Researcher: The target is Cmr5, a CRISPR type III-B/RAMP module-associated protein from Cyanophyceae.

Target sequence: MKLDPRQFSQEAYGALESLSQQLNKKYHKKASALVQGLPAYISTWGLHRLSGDAKSFSGKNSEDTKYKGTVYYHFLESLQKFSGADFQPRDEKSLIFNTEMPLRDYLALNHLALRFAKEWSFWAASLLGEAENN

Starting minibinder: MPFKSVEEFKREARAYAAEAPGLFGGLDFEEFYSDEEIREYLETSPTNDPLTLILEVLFRAAPPRREAA

Here is the predicted structure of the unmutated complex.
Amino acid sequence: MKLDPRQFSQEAYGALESLSQQLNKKYHKKASALVQGLPAYISTWGLHRLSGDAKSFSGKNSEDTKYKGTVYYHFLESLQKFSGADFQPRDEKSLIFNTEMPLRDYLALNHLALRFAKEWSFWAASLLGEAENN
Amino acid sequence: MPFKSVEEFKREARAYAAEAPGLFGGLDFEEFYSDEEIREYLETSPTNDPLTLILEVLFRAAPPRREAA
């Protein structure tokens, strides 16, 4: 397998195209804003908090809130596929507890996630539209 | 490039992989990438962050570890 400096863009672009097809067009610009906030979110709170928010938002009754869970789960699923890391995107316990993921493995994954999120953030406006002011 | 040489990069990457054996145990990125491939990557990467470069190489050399899916 060849090292390609574009591989993060290739994966992020494909993931965002898939997200745009999955997500009601009504939410594209709001999702763009959410994606562009991912680097700051992960840098501040970590992947484990992202998985918790994904669960919380997906459990809401309003589609105006549930789309946030869709975006966050799509990121976590894409990250797991890209990294091959041993966690379950829809099970926050796989990221929280040392028995599921030792701290140093979590920190390495979290750093990779930040890099991946920066790439998502770069492509978001092109594939989802300009961020909607919230 | 944030490393003086490919040899310095490889030394740092091996040290890092040893600290995260759950992710990188059992694989040796040097079995997958030659010195020239690593040098080209380090010279062409859009980032100069040493840890990011190490992690990008380690994660790309480590195919999916789980067989239960």

How does this design sit?

Modeller: All structures and binding effects here are computed, and none has been checked by experiment. The binder's third helix lies across target residues including Leu3, Phe8, His111, Leu112 and Arg115. Its first helix and the following loop meet the target's Arg104, Asp105 and Ala108, while binder Tyr33 and Tyr41 cover the target's N-terminal stretch.

Researcher: The first round swaps binder glutamate 19 to tyrosine in helix 1 and arginine 60 to tryptophan in helix 3. What happens?

Modeller: Predicted affinity is about level, so the start remains the baseline, the design to beat. Glu19 pairs with target Arg104, and Arg60 meets target Met1, Leu3 and Gln7. The variant's placement is uncertain, leaving the tie unexplained.

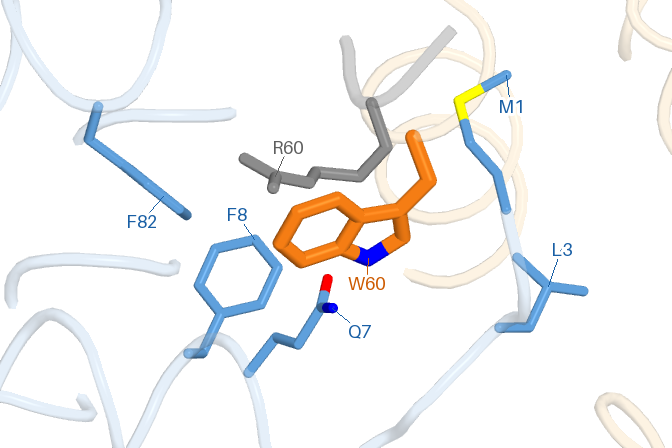
Arginine 60 to tryptophan near target Met1, Leu3 and Gln7, with the old side chain gray, the new orange and target residues blue. Throughout, dashed lines are the polar contacts of just the one model drawn; a bond that most other predictions lack is treated as absent in the text.

Researcher: And threonine 44 to isoleucine, in helix 2?

Modeller: It is predicted to be tolerated, without gain, and is not kept. Isoleucine rests against target Pro5, which threonine only grazes, but that contact apparently adds little.

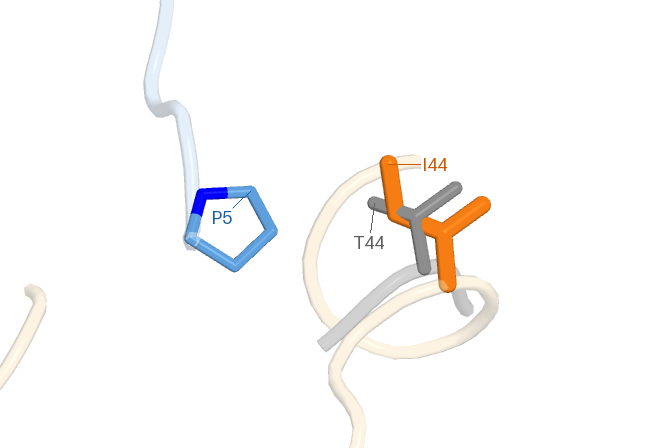
Threonine 44 to isoleucine beside target Pro5.

Researcher: What about phenylalanine 59 to methionine with arginine 66 to lysine, both in helix 3?

Modeller: That scores below the baseline. Phe59 lies against target Ser83 and Leu112, and Arg66 hydrogen-bonds to the backbone of target Gly84. Neither replacement can be placed reliably; losing either the rigid ring or arginine's forked hydrogen-bonding group could matter.

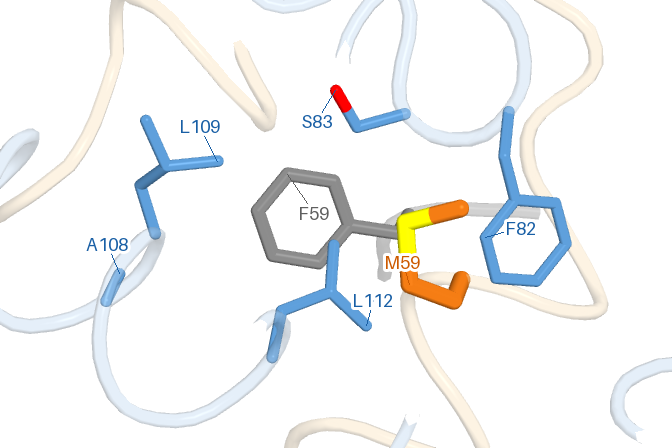
Phenylalanine 59 to methionine near target Ser83 and Leu112.

Researcher: In the same helix, glutamate 56 to aspartate and arginine 60 to leucine?

Modeller: Predicted affinity rises, and both swaps enter the baseline. The shorter Asp56 keeps the salt bridge to target Arg115 and the contact with target Phe8. Leu60 gives up arginine's hydrogen bond to target Gln7 and its Met1 contact, but settles against Leu3, Gln7 and now Phe8. A nonpolar side chain plausibly suits that greasy patch, though either swap could supply the gain.

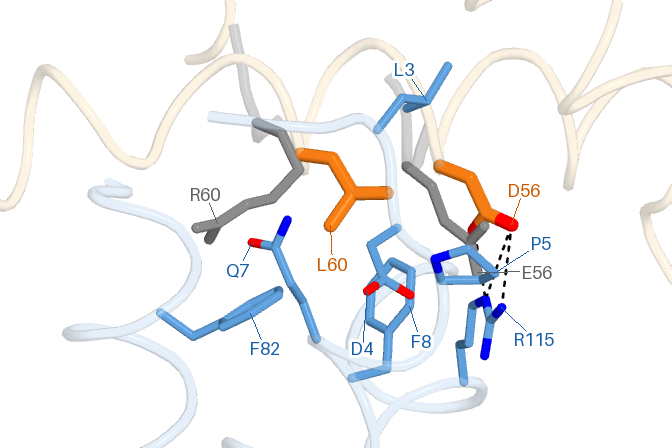
Arginine 60 to leucine and glutamate 56 to aspartate near target Leu3, Phe8 and Arg115.

Researcher: Alanine 20 to leucine and phenylalanine 24 to valine, in the loop after helix 1?

Modeller: They are predicted to be very damaging. Ala20 sits against target Asp105, and Phe24 skims target Ala108. Leucine may crowd the loop or valine may undersupport it, but there is no dependable arrangement to inspect.

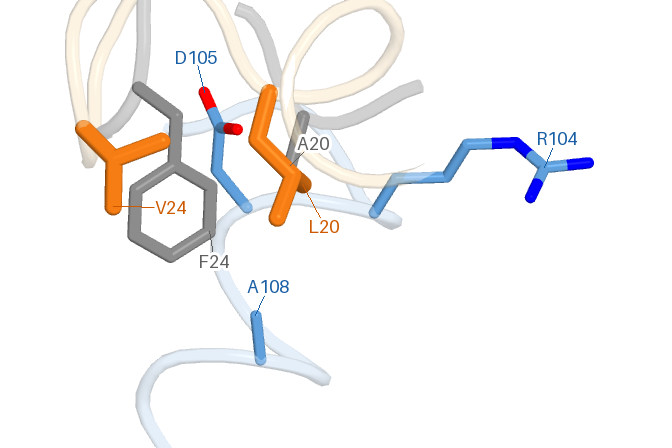
Alanine 20 to leucine and phenylalanine 24 to valine near target Asp105 and Ala108.

Researcher: Glutamate 37 to aspartate in helix 2, with leucine 60 to serine?

Modeller: Predicted affinity falls steeply, and the binding mode becomes unclear. Glu37 only brushes target Lys2 and Leu3, so the likelier cause is small, polar serine uncovering the patch under Leu60, although the swaps are not separated.

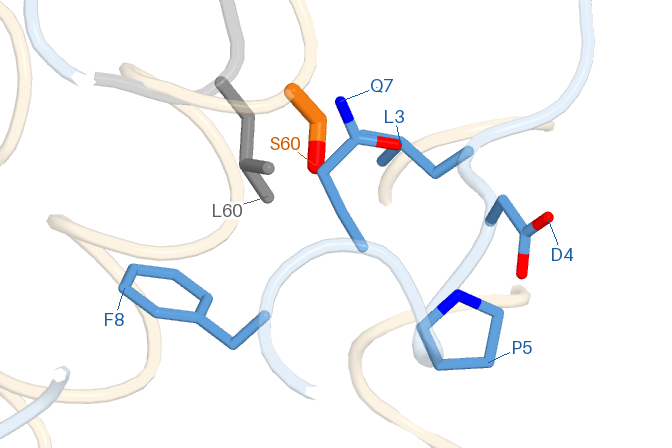
Leucine 60 to serine near target Leu3, Gln7 and Phe8.

Researcher: How do leucine 51 to tryptophan and threonine 52 to glutamine fare, in helix 3?

Modeller: They are predicted to destabilize the complex. Both original residues engage target His111, Leu51 by packing and Thr52 by a hydrogen bond. Trp51 hardly reaches it, and Gln52 leans on target Arg115 instead, suggesting that the hold on the histidine matters.

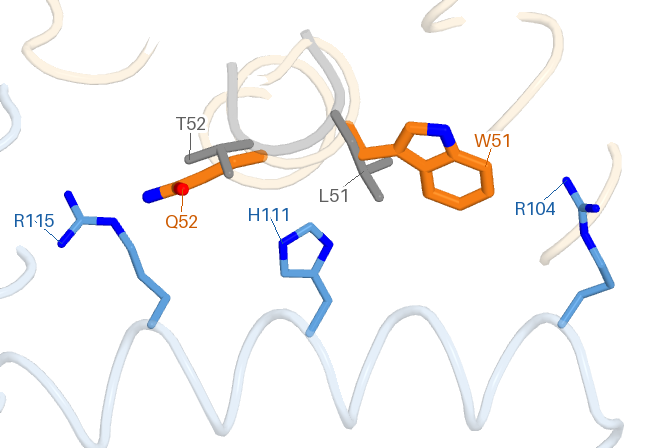
Threonine 52 to glutamine and leucine 51 to tryptophan near target His111 and Arg115.

Researcher: Alanine 20 to lysine, plus isoleucine 38 to tryptophan in helix 2?

Modeller: This round scores far below the baseline. Ala20 fits against target Asp105, while Ile38 just reaches target Leu3. Added bulk at either site might obstruct docking, but the new contacts are unresolved.

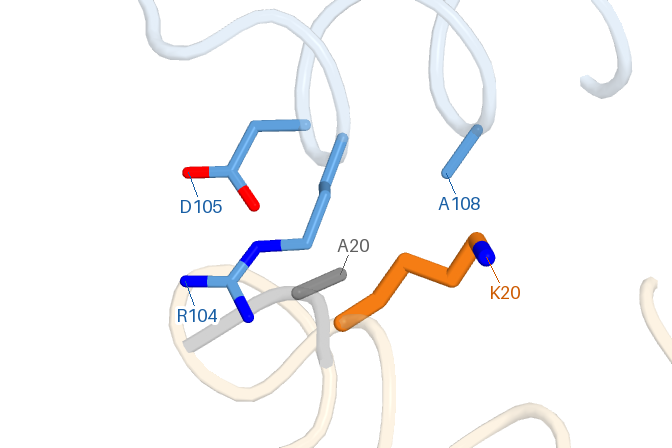
Alanine 20 to lysine near target Arg104 and Asp105.

Researcher: Tyrosine 33 to phenylalanine, in the loop before helix 2?

Modeller: The swap is predicted to be advantageous and joins the baseline. The ring stays on target Leu3 and trades target Lys2 for Met1. Only a hydroxyl is removed, so a less polar ring probably suits these hydrophobic neighbors.

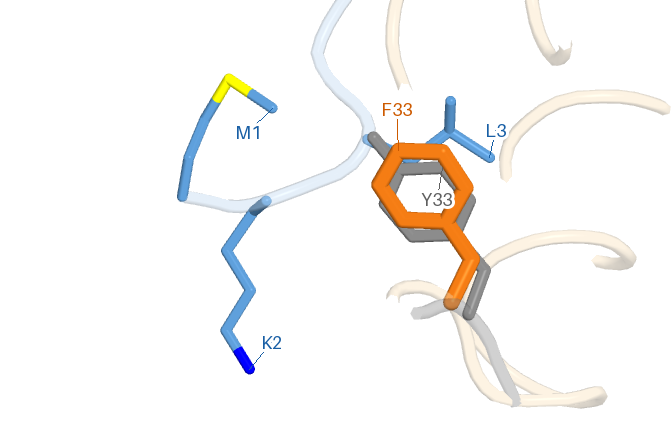
Tyrosine 33 to phenylalanine beside target Met1, Lys2 and Leu3.

Researcher: Proline 64 to isoleucine and arginine 66 to methionine, late in helix 3?

Modeller: They score about even with the baseline, which stands. Ile64 reaches target Met1, where proline has no lasting contact, and position 66 stays marginal near target Gly84. Binder Asp56 loses its packing against target Arg115, so gains and losses may cancel.

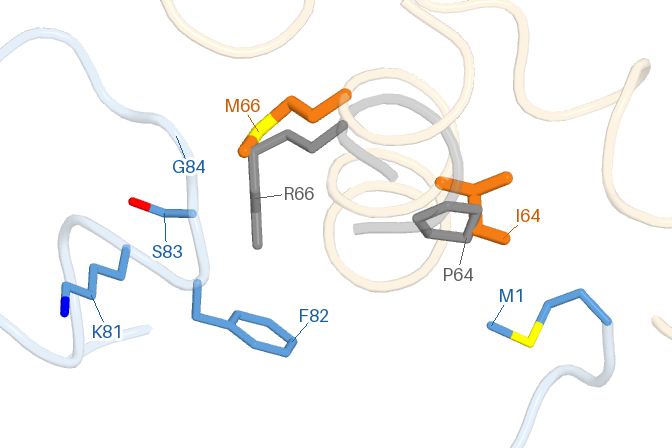
Arginine 66 to methionine and proline 64 to isoleucine near target Met1, Lys81 and Gly84.

Researcher: Glycine 22 to asparagine in the first loop, with phenylalanine 59 to threonine?

Modeller: Predicted affinity falls sharply. Asn22 keeps the backbone hydrogen bond to target Asp105 and adds packing there. Thr59 retains target Leu112 but exchanges Ser83 and Ala108 for Phe8 and Phe82. The binder shifts, losing packing elsewhere against target Arg104, Ala108 and Arg115. Perhaps the large ring sets its seating, though asparagine could contribute to the drop.

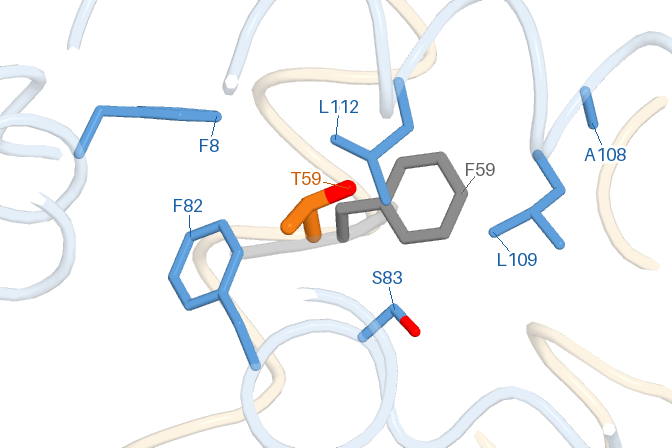
Phenylalanine 59 to threonine near target Phe8, Phe82 and Leu112.

Researcher: Tyrosine 16 to glutamate in helix 1, and arginine 66 to aspartate?

Modeller: Together they are predicted to destabilize the complex severely, leaving no trustworthy placement. Tyr16 only grazes target Arg104 and Ala108, as Arg66 does target Ser83 and Gly84. Such light contacts do not explain the drop.

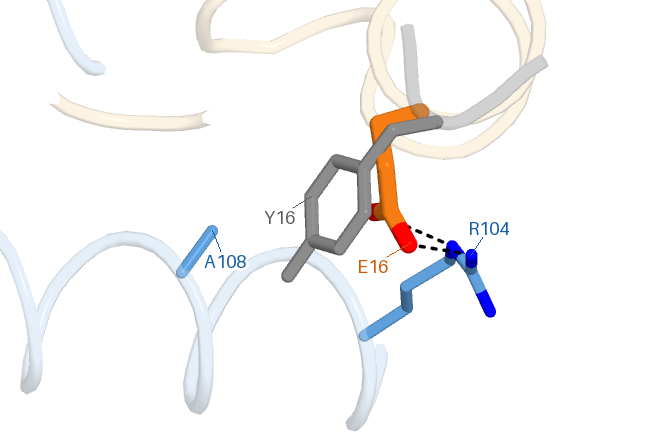
Tyrosine 16 to glutamate near target Arg104 and Ala108.

Researcher: Phenylalanine 33 to tryptophan, with tyrosine 41 to tryptophan in helix 2?

Modeller: The pair scores far below the baseline. Phe33 covers target Met1 and Leu3, and Tyr41 covers target Leu3 and Pro5. Two larger rings may not fit around the same leucine, though their positions are uncertain.

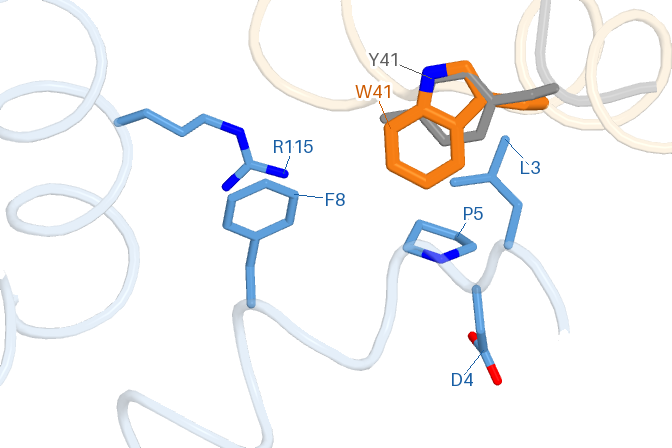
Tyrosine 41 to tryptophan near target Leu3 and Pro5.

Researcher: What does leucine 23 to arginine do, in the first loop?

Modeller: On its own it is predicted to be highly damaging. Leu23 nestles among target Ala85, Asp105, Ala108 and Leu109, and its backbone hydrogen-bonds to Asp105. The variant finds no convincing fit, probably because this mostly nonpolar pocket cannot bury a long, charged side chain, even with an acid nearby.

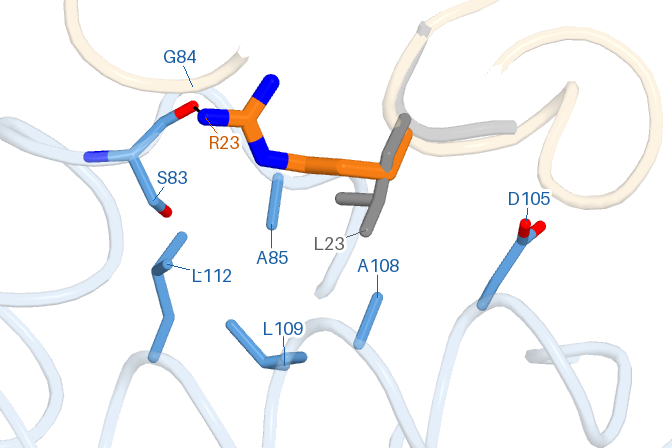
Leucine 23 to arginine among target Ala85, Asp105, Ala108 and Leu109.

Researcher: Phenylalanine 33 to alanine and phenylalanine 59 to serine?

Modeller: Predicted affinity falls. Ala33 keeps target Leu3 but loses Met1. Ser59 gives up the ring's packing and merely skims target Phe8, Phe82 and Leu112. The binder's first loop also loses contacts with target Arg104 and Asp105, so removing the rings seems to loosen the wider interface.

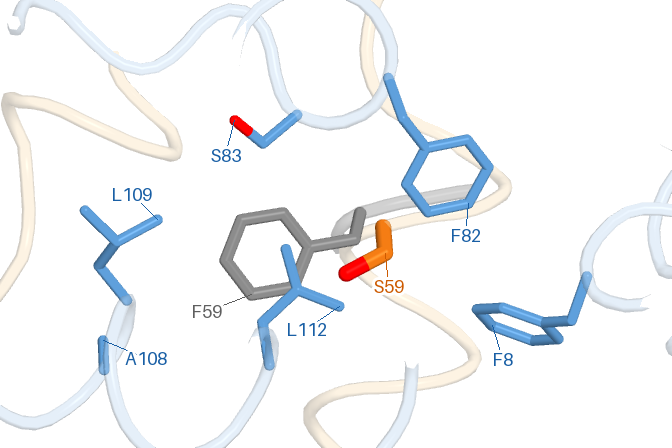
Phenylalanine 59 to serine near target Phe8, Phe82 and Leu112.

Researcher: Tyrosine 41 to methionine and aspartate 56 to isoleucine?

Modeller: These swaps are predicted to destabilize the complex greatly, and its geometry is left in doubt. Isoleucine cannot reproduce Asp56's salt bridge with target Arg115, and methionine lacks the ring that covers target Leu3 and Pro5. Either loss could be responsible.

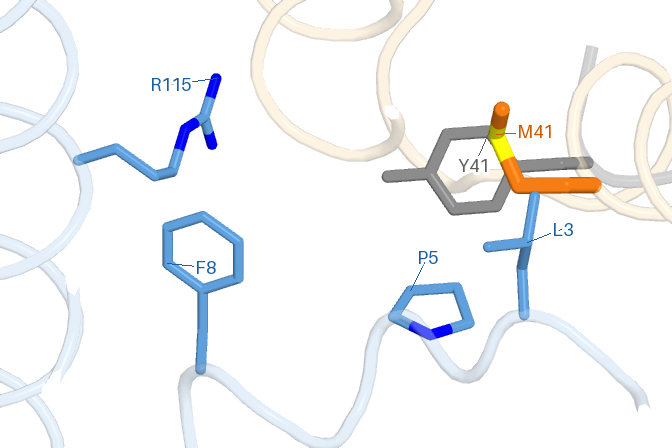
Tyrosine 41 to methionine near target Leu3 and Pro5.

Researcher: Proline 63 to alanine and proline 64 to alanine, in helix 3?

Modeller: Predicted affinity rises substantially, making this the baseline. Position 63 moves from target Phe82 to Met1, and position 64, previously without a steady partner, brushes Met1. Binder Tyr41 gains target Asp4, Leu60 gains target Met1, and Arg66 hydrogen-bonds to the backbone of target Ser83, although Leu23 loses target Leu109. Proline interrupts helical hydrogen bonding, so the alanines may give a more regular helix that seats better.

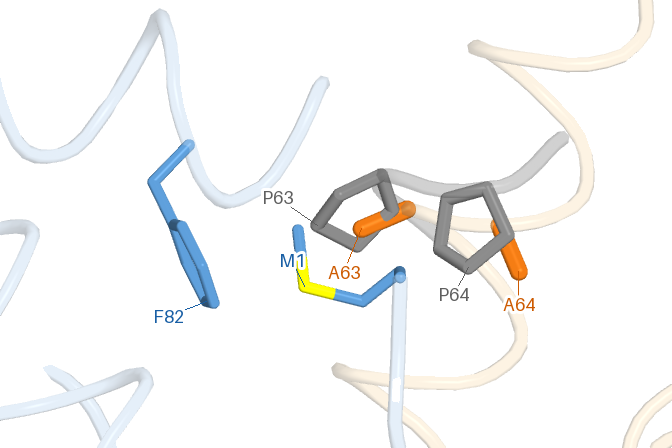
Proline 63 to alanine and proline 64 to alanine near target Met1 and Phe82.

Researcher: Aspartate 56 to tryptophan?

Modeller: It is predicted to be severely damaging. Trp56 still touches target Phe8 but loses the packing and salt bridge with Arg115. Binder Ala64 gains contact with target Met1, while Tyr41 leaves target Asp4 and Pro5, and Ala20 leaves target Arg104. Lost charge and added bulk may both contribute.

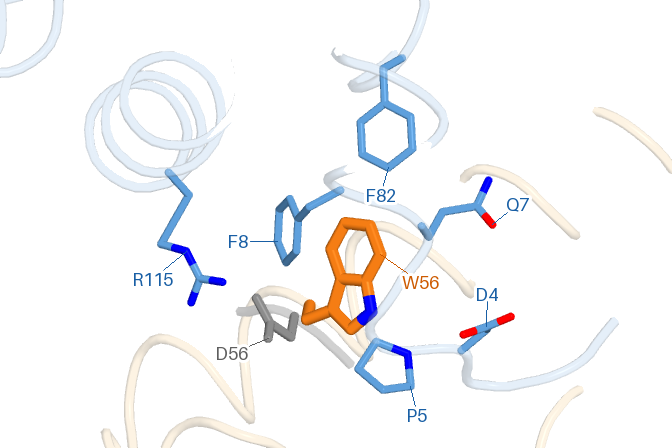
Aspartate 56 to tryptophan near target Phe8 and Arg115.

Researcher: Alanine 20 to asparagine, with glutamate 67 to tryptophan in helix 3?

Modeller: That scores below the baseline. Asn20 adds hydrogen bonds to target Asp105 and the Arg104 backbone, but binder Gly22 and Leu23 lose their backbone bonds to Asp105, and Leu23 leaves target Ala108. Trp67 scarcely meets target Met1, whose backbone Glu67 hydrogen-bonds. The new bonds apparently do not repay those lost.

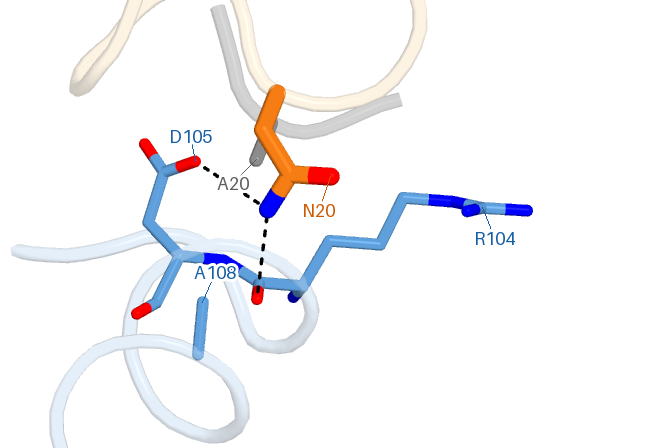
Alanine 20 to asparagine near target Arg104, Asp105 and Ala108.

Researcher: Which design is best overall?

Modeller: The one carrying Phe33, Asp56, Leu60, Ala63 and Ala64. It scores far above the start, with a confidently predicted interface.

Final sequence: MPFKSVEEFKREARAYAAEAPGLFGGLDFEEFFSDEEIREYLETSPTNDPLTLILDVLFLAAAARREAA

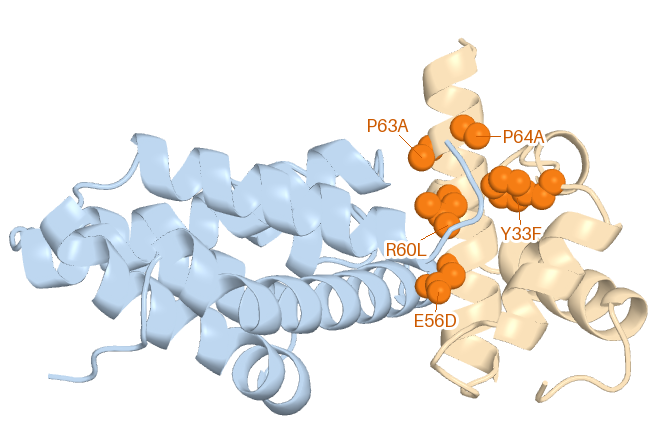
The final complex, with the target pale blue, the binder pale orange and side chains that differ from the start as orange spheres.

Researcher: So what does this target want from a binder?

Modeller: The predictions favor nonpolar side chains of fitting size: Leu23 in the pocket by target Ala85 and Ala108, Phe59 against target Leu112, and Phe33 and Leu60, joined by the Tyr41 ring, around target Leu3. They also favor an acid at 56 facing target Arg115, Leu51 and Thr52 on target His111, and helix-friendly alanines at 63 and 64. A small residue at 20 seems to let the loop backbone reach target Asp105.

The clearest things to avoid, each isolated by a single swap, are arginine at 23 and tryptophan at 56. Paired swaps also argue, less directly, against enlarging 20, putting tryptophans at 33 and 41, and placing small polar residues at 59 or 60.